The target is a UPF0033 domain-containing protein from a Myxococcales bacterium.

Target sequence, with residues cited without a prefix: MDLRGEICPLTFVQIKLWLEEAPIGSTLEVLLDHEPATRQIPRSLSLFGQRFDGIEEIETGLWRLELTKVTPDPTELVP

Starting antibody Fv, with heavy (H:) and light (L:) chains each numbered sequentially: VH: QVQLQQWGAGLLKPSETLSLTCGVYGESLRGYFWSWVRQPPGKRLEWIGEIYYTGFPTYHPSLKSRVTISLDMSKNQFSLNLTSVTAADTAVYFCARLVPQPGDPEPPWGQGTLVTVSS VL: DIQMTQSPSFVSASVGDRVTITCRASQGVLYLLAWYQQKPGKAPKLVIYAVSILQSGVPSRFSGSGSGTEFTLTISSLQPEDFATYYCQHSYDYISFGQGTKLEIK

Modelled complex:
Amino acid sequence: MDLRGEICPLTFVQIKLWLEEAPIGSTLEVLLDHEPATRQIPRSLSLFGQRFDGIEEIETGLWRLELTKVTPDPTELVP
Amino acid sequence: QVQLQQWGAGLLKPSETLSLTCGVYGESLRGYFWSWVRQPPGKRLEWIGEIYYTGFPTYHPSLKSRVTISLDMSKNQFSLNLTSVTAADTAVYFCARLVPQPGDPEPPWGQGTLVTVSS
Amino acid sequence: DIQMTQSPSFVSASVGDRVTITCRASQGVLYLLAWYQQKPGKAPKLVIYAVSILQSGVPSRFSGSGSGTEFTLTISSLQPEDFATYYCQHSYDYISFGQGTKLEIK
């Protein structure tokens, strides 16, 4: 999933949409160039009960984030 | 029943390094963020930073130059180092699982360690 | 970076009273807002997370609401065990806490 050019909160909104369709056990690789998203996404994944698998800066200002869907979608999170 | 127990020296001189360890009992570090929070006497809670179980840390910008948070997965522990301490670092220090997850029991906190930096 | 300001700083109330505590953020924090209860000499306890979600084991008299930059914690009927200091907390970017609201017996 390529989220370059996206900013928070839209970065996690795209991940949340993928989580809603993905079966449990699915993995996702995300490309980010918005530095605050490197903090917000791992926290949001935790609130949604999903696994943050890691993050790596692959170039200056470009991050690769990995996650796994490990729980059904929580319906109680209503922003 | 997850318990966090913390230990380390509570009395420091200026310029020394604060070093605290938090042991996690009843559950693995795996799958969670693990945090350090401090509270100066009579003041608000201050978040120091966190580390994900994979070893990815985040620190508050005001402390980033002096702080290191580390994991030891084999001992199921995480630690705080804060270098070059001053009297302003006098506080009760807590380890905690601060970020909640849906369906989880109450996120656990350590008992707190009073760290005093002499003048 | 994001400053959290609570009001009031102090509340004097009786058992059975309804109490509302307000938290204002210097910028929007979305749903990344929590409330903690702390008693003297104890670690804080999570009450509300994601603005309005009640932490497991917390009594239903506690509720949270708000959006954008303004949030509230409400206790609908105070019990003796509710007298404590309450902190709001955001996790939008880094994490920071409000200055606290001390709730005391009148």
């Amino acid at each position: 999933m390529d989220l370059r050019g996206e900013i928070c909160p839209l970065t996690f909104v795209q991940i949340k949409l993928w989580l809603e369709e993905a079966p449990i056990g699915s993995t996702l690789e995300v490309l980010l160039d918005h530095e605050p998203a490197t903090r917000q996404i791992p926290r949001s994944l935790s609130l949604f009960g999903q696994r943050f698998d890691g993050i790596e800066e692959i170039e200056t200002g470009l991050w690769r984030l990995e996650l796994t869907k490990v729980t059904p979608d929580p319906t109680e999170l209503v922003p | 029943q997850v318990q966090l127990q913390q230990w380390g020296a509570g009395l420091l001189k200026p310029s020394e390094t604060l070093s605290l360890t938090c042991g996690v009992y009843g559950e693995s570090l795996r799958g969670y963020f693990w945090s350090w929070v401090r509270q100066p006497p009579g003041k608000r809670l201050e978040w120091i930073g966190e580390i994900y179980y994979t070893g990815f840390p985040t620190y508050h910008p005001s402390l980033k130059s002096r702080v290191t948070i580390s994991l030891d997965m084999s001992k199921n522990q995480f630690s705080l180092n804060l270098t070059s301490v001053t009297a302003a670092d006098t506080a009760v220090y807590f380890c905690a699982r601060l970020v909640p997850q849906p369906g989880d029991p109450e996120p656990p906190w350590g008992q707190g360690t009073l760290v005093t930096v002499s003048s | 970076d994001i400053q959290m300001t609570q009001s009031p700083s102090f509340v004097s109330a009786s058992v059975g009273d309804r109490v509302t505590i307000t938290c204002r953020a210097s910028q929007g924090v979305l749903y990344l807002l929590a409330w903690y209860q702390q008693k003297p000499g104890k670690a804080p306890k999570l009450v509300i997370y994601a603005v309005s979600i009640l932490q497991s084991g917390v009594p239903s008299r506690f509720s949270g609401s708000g959006s954008g930059t303004e949030f509230t914690l409400t206790i609908s009927s105070l019990q003796p065990e509710d007298f404590a200091t309450y902190y709001c907390q955001h996790s939008y970017d880094y994490i920071s806490f409000g200055q606290g609201t001390k709730l005391e017996i009148k």

All structures and binding outcomes here are computed predictions, and none has been measured in an assay.

## Round 1: H:Tyr53

Applied to this binder, tryptophan in place of H:Tyr53 is predicted to be neutral for binding. The CDR-H2 tyrosine only grazes Arg51 and Phe52, and the larger indole finds no lasting contact, suggesting a peripheral position. The starting design remains the baseline.

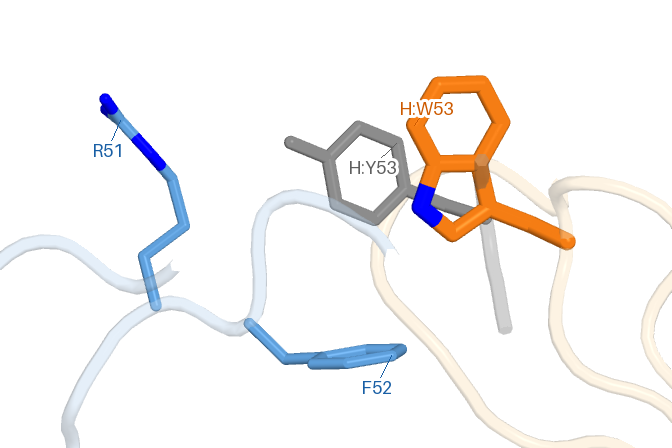
Tryptophan (orange) in place of H:Tyr53 (gray), with the target's Arg51 and Phe52 (blue). Throughout, dashed lines are the polar contacts of just the one model drawn; the discussion ignores those that don't recur across predictions.

## Round 2: L:Ile53

With asparagine in place of L:Ile53, predicted binding is probably indistinguishable from the baseline. Both CDR-L2 side chains rest against Leu77, in the target's C-terminal loop, so this contact apparently does not require a hydrophobic partner.

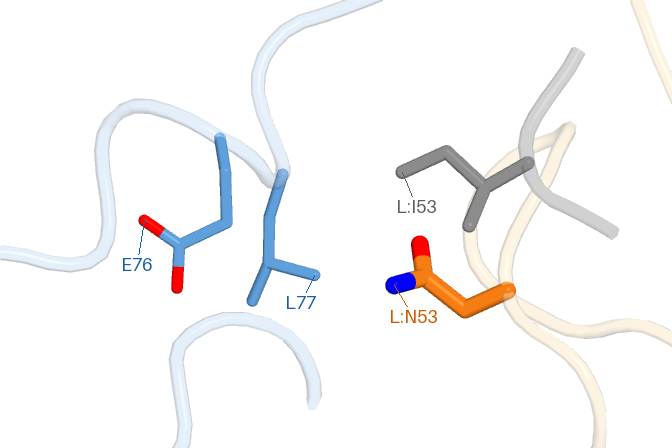
Asparagine in place of L:Ile53, with Glu76 and Leu77.

## Round 3: H:Tyr52

Under arginine in place of H:Tyr52, modelled binding is essentially unaffected. The CDR-H2 tyrosine lies against the target's Phe52 and hydrogen-bonds to its backbone. Arginine gives up the bond but preserves the packing, which its long side chain and flat guanidinium group may do well enough to compensate.

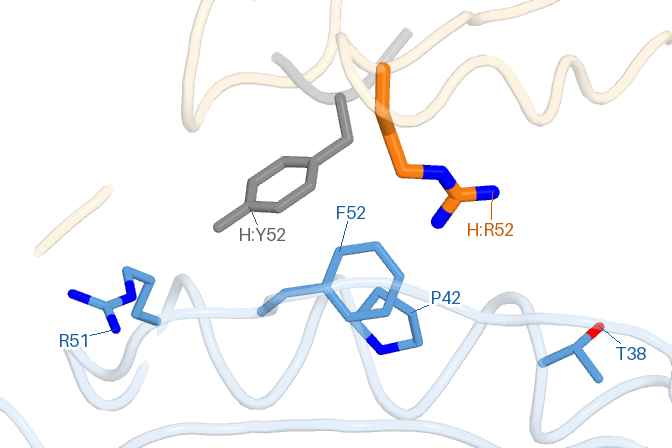
Arginine in place of H:Tyr52, with Thr38, Pro42, Arg51 and Phe52.

## Round 4: L:Tyr31

For the binder carrying isoleucine in place of L:Tyr31, predicted association is on par with the baseline. This CDR-L1 position loses its hydrogen bond to Ser44 but still covers Leu47, Phe48 and Pro79, while L:Leu32 gains contact with Leu47. Nonpolar coverage seems to be sufficient here.

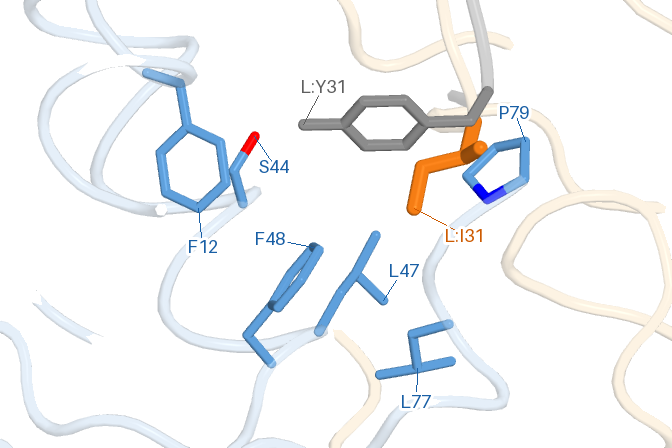
Isoleucine in place of L:Tyr31, with Phe12, Ser44, Leu47, Phe48, Leu77 and Pro79.

## Round 5: L:Ile53

Grafting phenylalanine in place of L:Ile53 leaves the predicted grip unchanged. The ring meets only Leu77, as isoleucine and asparagine do, so the position appears indifferent to both size and polarity.

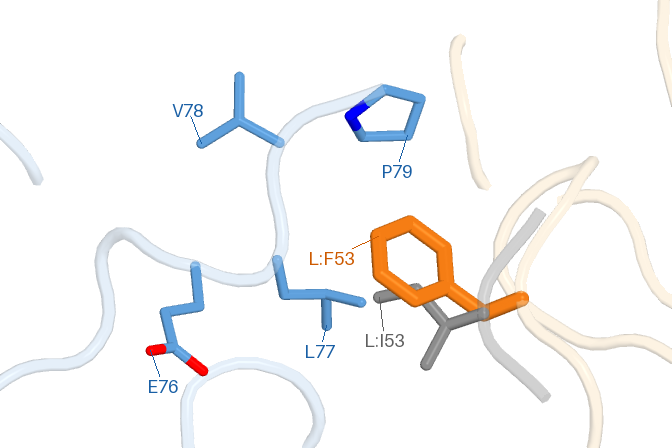
Phenylalanine in place of L:Ile53, with Glu76, Leu77, Val78 and Pro79.

## Round 6: L:Tyr31

Phenylalanine in place of L:Tyr31 is predicted to be neutral for binding. Removing the hydroxyl eliminates the hydrogen bond to Ser44, and the ring settles against Phe12, Ser44, Leu47 and Phe48, leaving Pro79. The bond again looks dispensable, and the starting design is still the baseline.

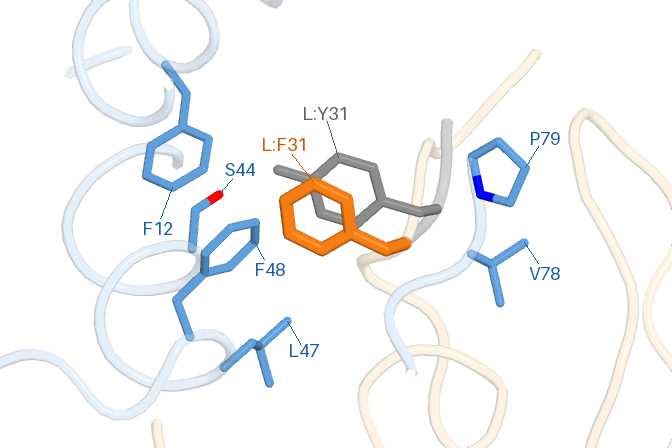
Phenylalanine in place of L:Tyr31, with Phe12, Ser44, Leu47, Phe48, Val78 and Pro79.

## Round 7: H:Pro100 and H:Gln101

With valine in place of H:Pro100 and arginine in place of H:Gln101, predicted binding is probably tighter than the baseline. In CDR-H3, valine retains proline's contact with Leu47 and adds a backbone hydrogen bond to Ser46, while arginine lies against Ser46 without glutamine's hydrogen bond. Elsewhere, L:Leu32 reaches Gln40 and L:Asp93 reaches Pro36.

Replacing proline frees a backbone amide and relaxes the loop, which could improve its fit to the target helix, although the mutations cannot be credited separately. Both enter the baseline.

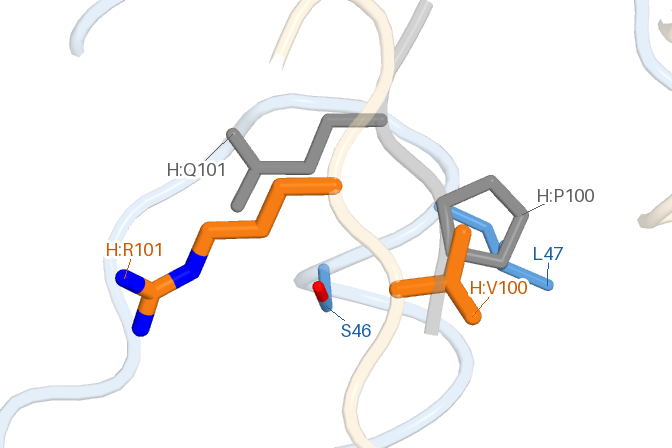
Valine in place of H:Pro100 and arginine in place of H:Gln101, with Ser46 and Leu47.

## Round 8: L:Tyr49

Under glycine in place of L:Tyr49, predicted binding is worse. This framework tyrosine sits against Leu47, which glycine cannot reach. H:Val100 also loses its hold on Ser46 and Leu47, and L:Tyr31 its hydrogen bond to Ser44, although L:Tyr94 gains one to Arg39. The ring may therefore brace the neighboring loops as well as covering Leu47, and it is retained.

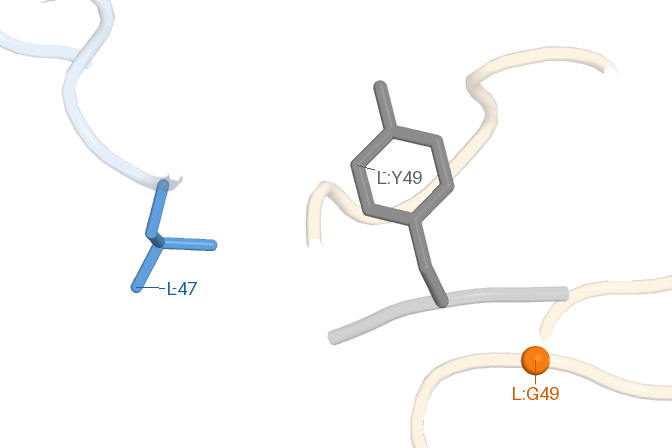
Glycine in place of L:Tyr49, with Leu47.

## Round 9: H:Thr58

For the binder carrying asparagine in place of H:Thr58, predicted association is favored over the baseline. Both CDR-H2 residues lie against Arg39, and the new contacts arise elsewhere: L:Tyr94 hydrogen-bonds to Arg39 and L:Leu32 meets Arg43. The amide may help seat Arg39 between the two chains, but its own contacts do not explain the gain. The mutation is carried forward.

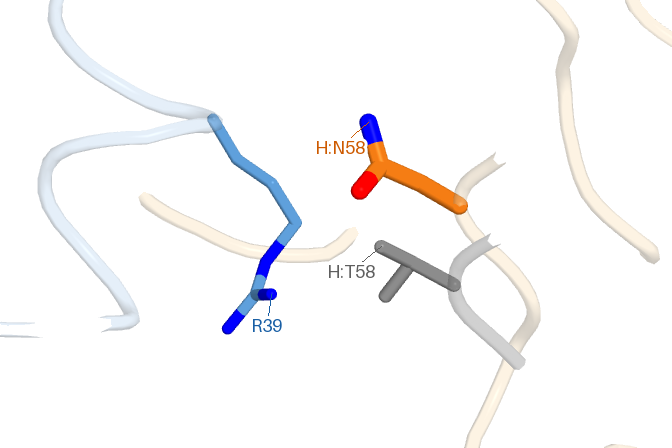
Asparagine in place of H:Thr58, with Arg39.

## Round 10: L:Leu32

Introducing alanine in place of L:Leu32 loosens the predicted grip. The CDR-L1 leucine spans Gln40 and Arg43, on successive helical turns, whereas alanine holds neither. Packing also lapses between H:Val100 and Leu47 and between L:Ser91 and Arg43. Truncation probably leaves a gap in the middle of the interface, so leucine stays.

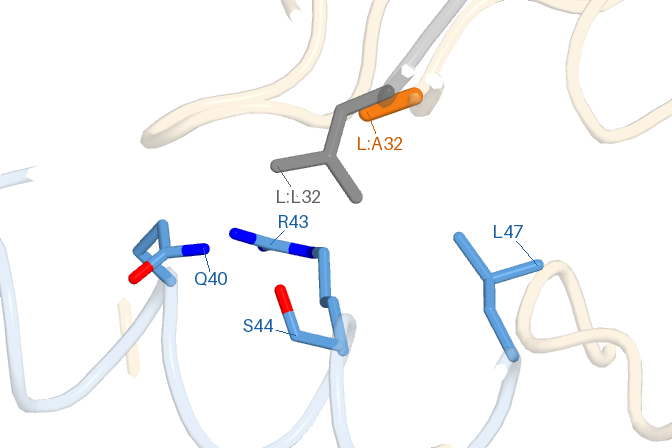
Alanine in place of L:Leu32, with Gln40, Arg43, Ser44 and Leu47.

## Round 11: L:Tyr92

Applied to the baseline, histidine in place of L:Tyr92 is predicted to be neutral. The CDR-L3 tyrosine rests on Cys8 and Gln40, while histidine engages Gln40 through backbone and side-chain hydrogen bonds, and L:Asp93 loses contact with Pro36. The exchange of packing for polar contacts brings no evident advantage.

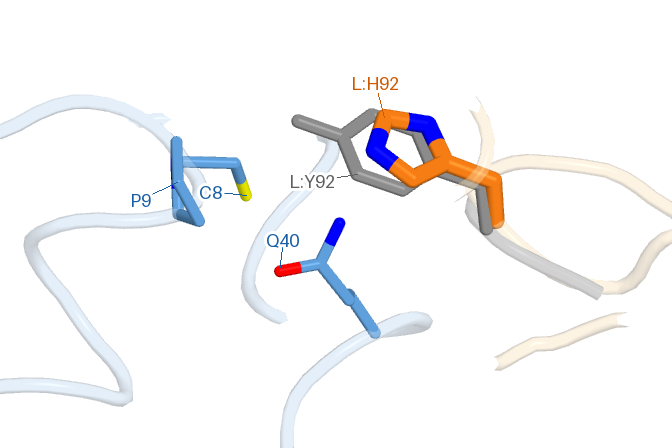
Histidine in place of L:Tyr92, with Cys8, Pro9 and Gln40.

## Round 12: H:Tyr52 and L:Leu32

With glutamine in place of H:Tyr52 and arginine in place of L:Leu32, predicted binding is probably far looser than the baseline. Glutamine stays against Phe52 but loses the hydrogen bond to its backbone. Arginine keeps Gln40 and bonds to Ser44, yet abandons Arg43. L:Ser91 also loses its backbone hydrogen bond to Arg43, and L:Tyr31 its packing against Ser44 and Leu77.

A bulky positive charge beside Arg43 is a plausible cause, but neither mutation is tested alone. Both are discarded.

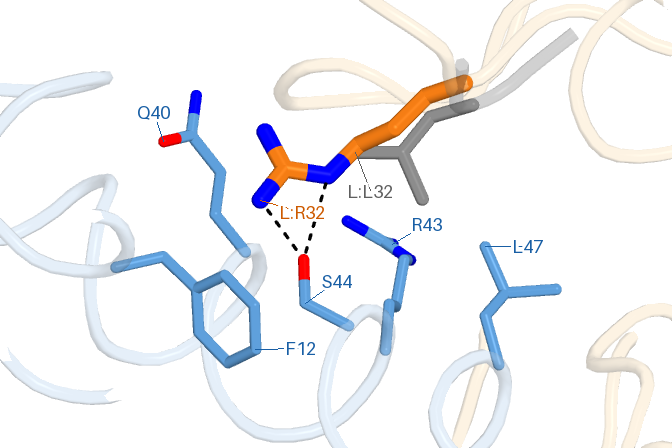
Arginine in place of L:Leu32, with Phe12, Gln40, Arg43, Ser44 and Leu47.

## Round 13: H:Arg101

Under methionine in place of H:Arg101, computed binding is about the same. Both side chains merely brush Ser46, so the charge appears unimportant. This hints that valine matters more in round 7, without establishing it. Arginine remains in the baseline.

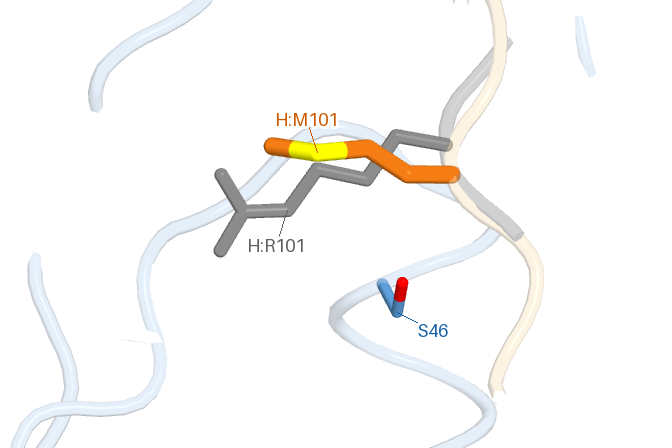
Methionine in place of H:Arg101, with Ser46.

## Round 14: H:Tyr52 and L:Tyr31

For the binder carrying glutamate in place of H:Tyr52 and phenylalanine in place of L:Tyr31, predicted association is disfavored relative to the baseline. Glutamate still touches Phe52 but no longer bonds to its backbone. Phenylalanine loses the hydrogen bond to Ser44 and the contacts with Leu77 and Val78. New packing of H:Val99 against Arg43 and H:Arg101 against Ser46 evidently does not compensate.

Since phenylalanine alone is neutral in round 6, glutamate is the likelier cause, perhaps because a carboxylate is poorly suited to an aromatic neighbor. That comparison uses an earlier baseline, however, so the attribution is tentative. Neither mutation is kept.

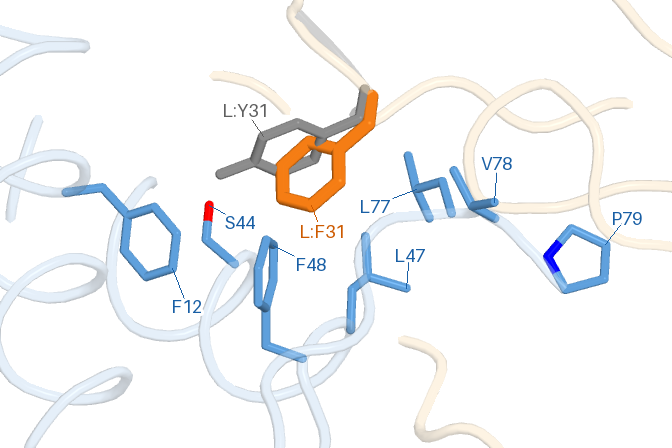
Phenylalanine in place of L:Tyr31, with Phe12, Ser44, Leu47, Phe48, Leu77, Val78 and Pro79.

## Round 15: L:Tyr92

Introducing alanine in place of L:Tyr92 leaves the modelled grip unchanged. Packing against Cys8 and Gln40 disappears, as does the contact between L:Asp93 and Pro36, but alanine makes a backbone hydrogen bond to Gln40. The ring seems to contribute little.

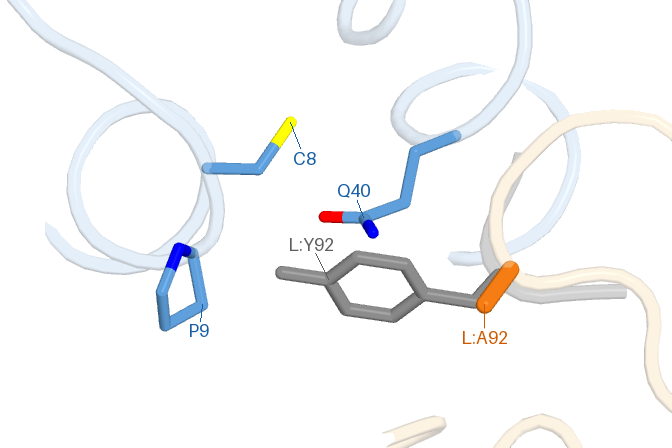
Alanine in place of L:Tyr92, with Cys8, Pro9 and Gln40.

## Round 16: L:Tyr92

Phenylalanine in place of L:Tyr92 is predicted to be neutral for binding. The ring keeps Gln40 and loses Cys8. Together with histidine and alanine, this marks the position as permissive, and tyrosine stays.

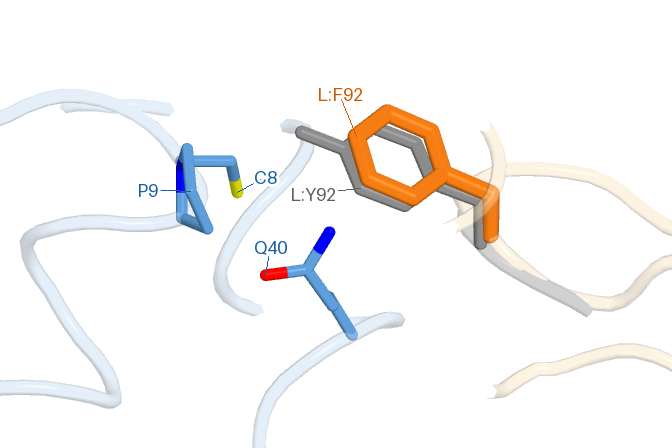
Phenylalanine in place of L:Tyr92, with Cys8, Pro9 and Gln40.

## Round 17: H:Phe56

With tyrosine in place of H:Phe56, predicted binding is probably tighter than the baseline. The CDR-H2 ring still lies against Ile55 and now also packs against and hydrogen-bonds to Trp63, another strand residue. The added hydroxyl likely supplies a polar anchor without sacrificing nonpolar contact. This mutation joins the baseline.

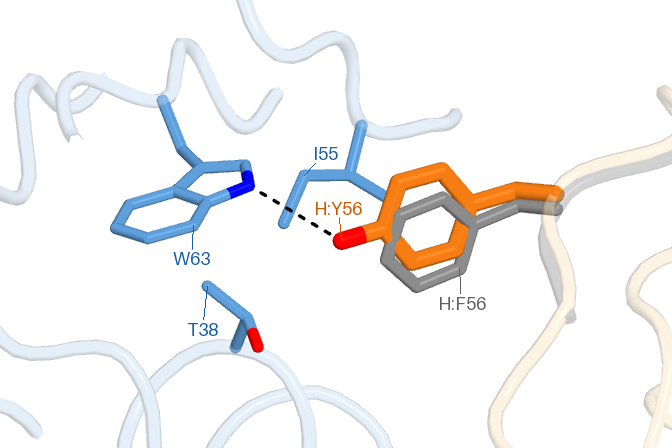
Tyrosine in place of H:Phe56, with Thr38, Ile55 and Trp63.

## Round 18: L:Tyr49

Under aspartate in place of L:Tyr49, predicted binding is far worse. Contact with Leu47 vanishes and the binder shifts on the target. H:Tyr56 leaves Trp63 for Phe52, H:Phe33 leaves Phe52 for Arg43, and H:Gly31 forms a backbone hydrogen bond to Ser46. As with glycine, the ring's support is probably missed, and a charge near Leu47 may add a further penalty. Tyrosine is retained.

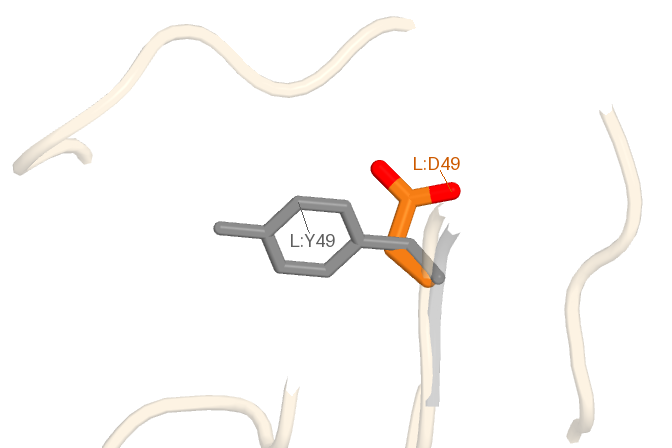
Aspartate in place of L:Tyr49, with the old binder laid onto the new pose and no target residue near enough to draw.

## The resulting design

The best design is the baseline from round 17, which combines H:Tyr56, H:Asn58, H:Val100 and H:Arg101. It is predicted to bind far better than the starting design, with a confidently modelled interface.

Final sequence: VH: QVQLQQWGAGLLKPSETLSLTCGVYGESLRGYFWSWVRQPPGKRLEWIGEIYYTGYPNYHPSLKSRVTISLDMSKNQFSLNLTSVTAADTAVYFCARLVVRPGDPEPPWGQGTLVTVSS VL: DIQMTQSPSFVSASVGDRVTITCRASQGVLYLLAWYQQKPGKAPKLVIYAVSILQSGVPSRFSGSGSGTEFTLTISSLQPEDFATYYCQHSYDYISFGQGTKLEIK

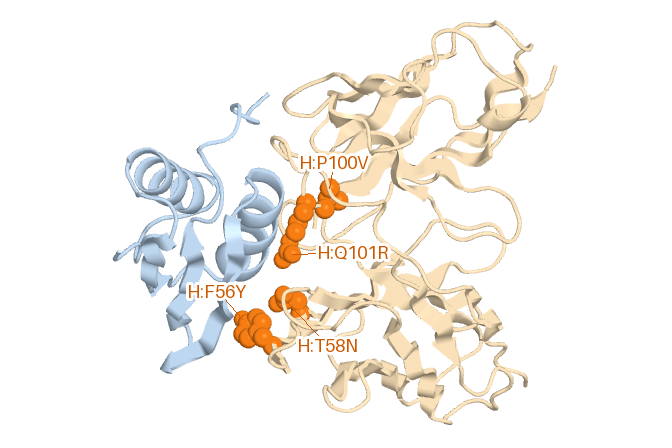
The final complex, with the target pale blue, the binder pale orange and side chains that differ from the start as orange spheres.

## What the target asks of a binder

The predictions favor a binder that closely covers the helical face from Arg39 to Phe48. Arg43 forms a salt bridge with H:Glu50 and hydrogen bonds with the backbones of L:Ser91 and L:Asp93, while Arg39 pairs with L:Asp93 and hydrogen-bonds to L:Tyr94. These binder residues are never varied, so their importance is inferred from the structures alone. Beside them, the predictions favor asparagine at H:58 and the nonpolar bulk of leucine at L:32.

Leu47 is best served by tyrosine at L:49, a sizeable hydrophobic residue at L:31, and the CDR-H3 containing H:Val100, whose backbone also bonds to Ser46. On the adjoining strands, tyrosine at H:56 is favored against Ile55 and Trp63, and tyrosine or arginine at H:52 suits Phe52. Positions H:53, H:101, L:53 and L:92 tolerate the substitutions tried but gain nothing from them individually.

The predictions argue against small or acidic residues at L:49 and against truncating L:32. On the less certain evidence of paired mutations, they also disfavor arginine at L:32 and glutamine or glutamate at H:52.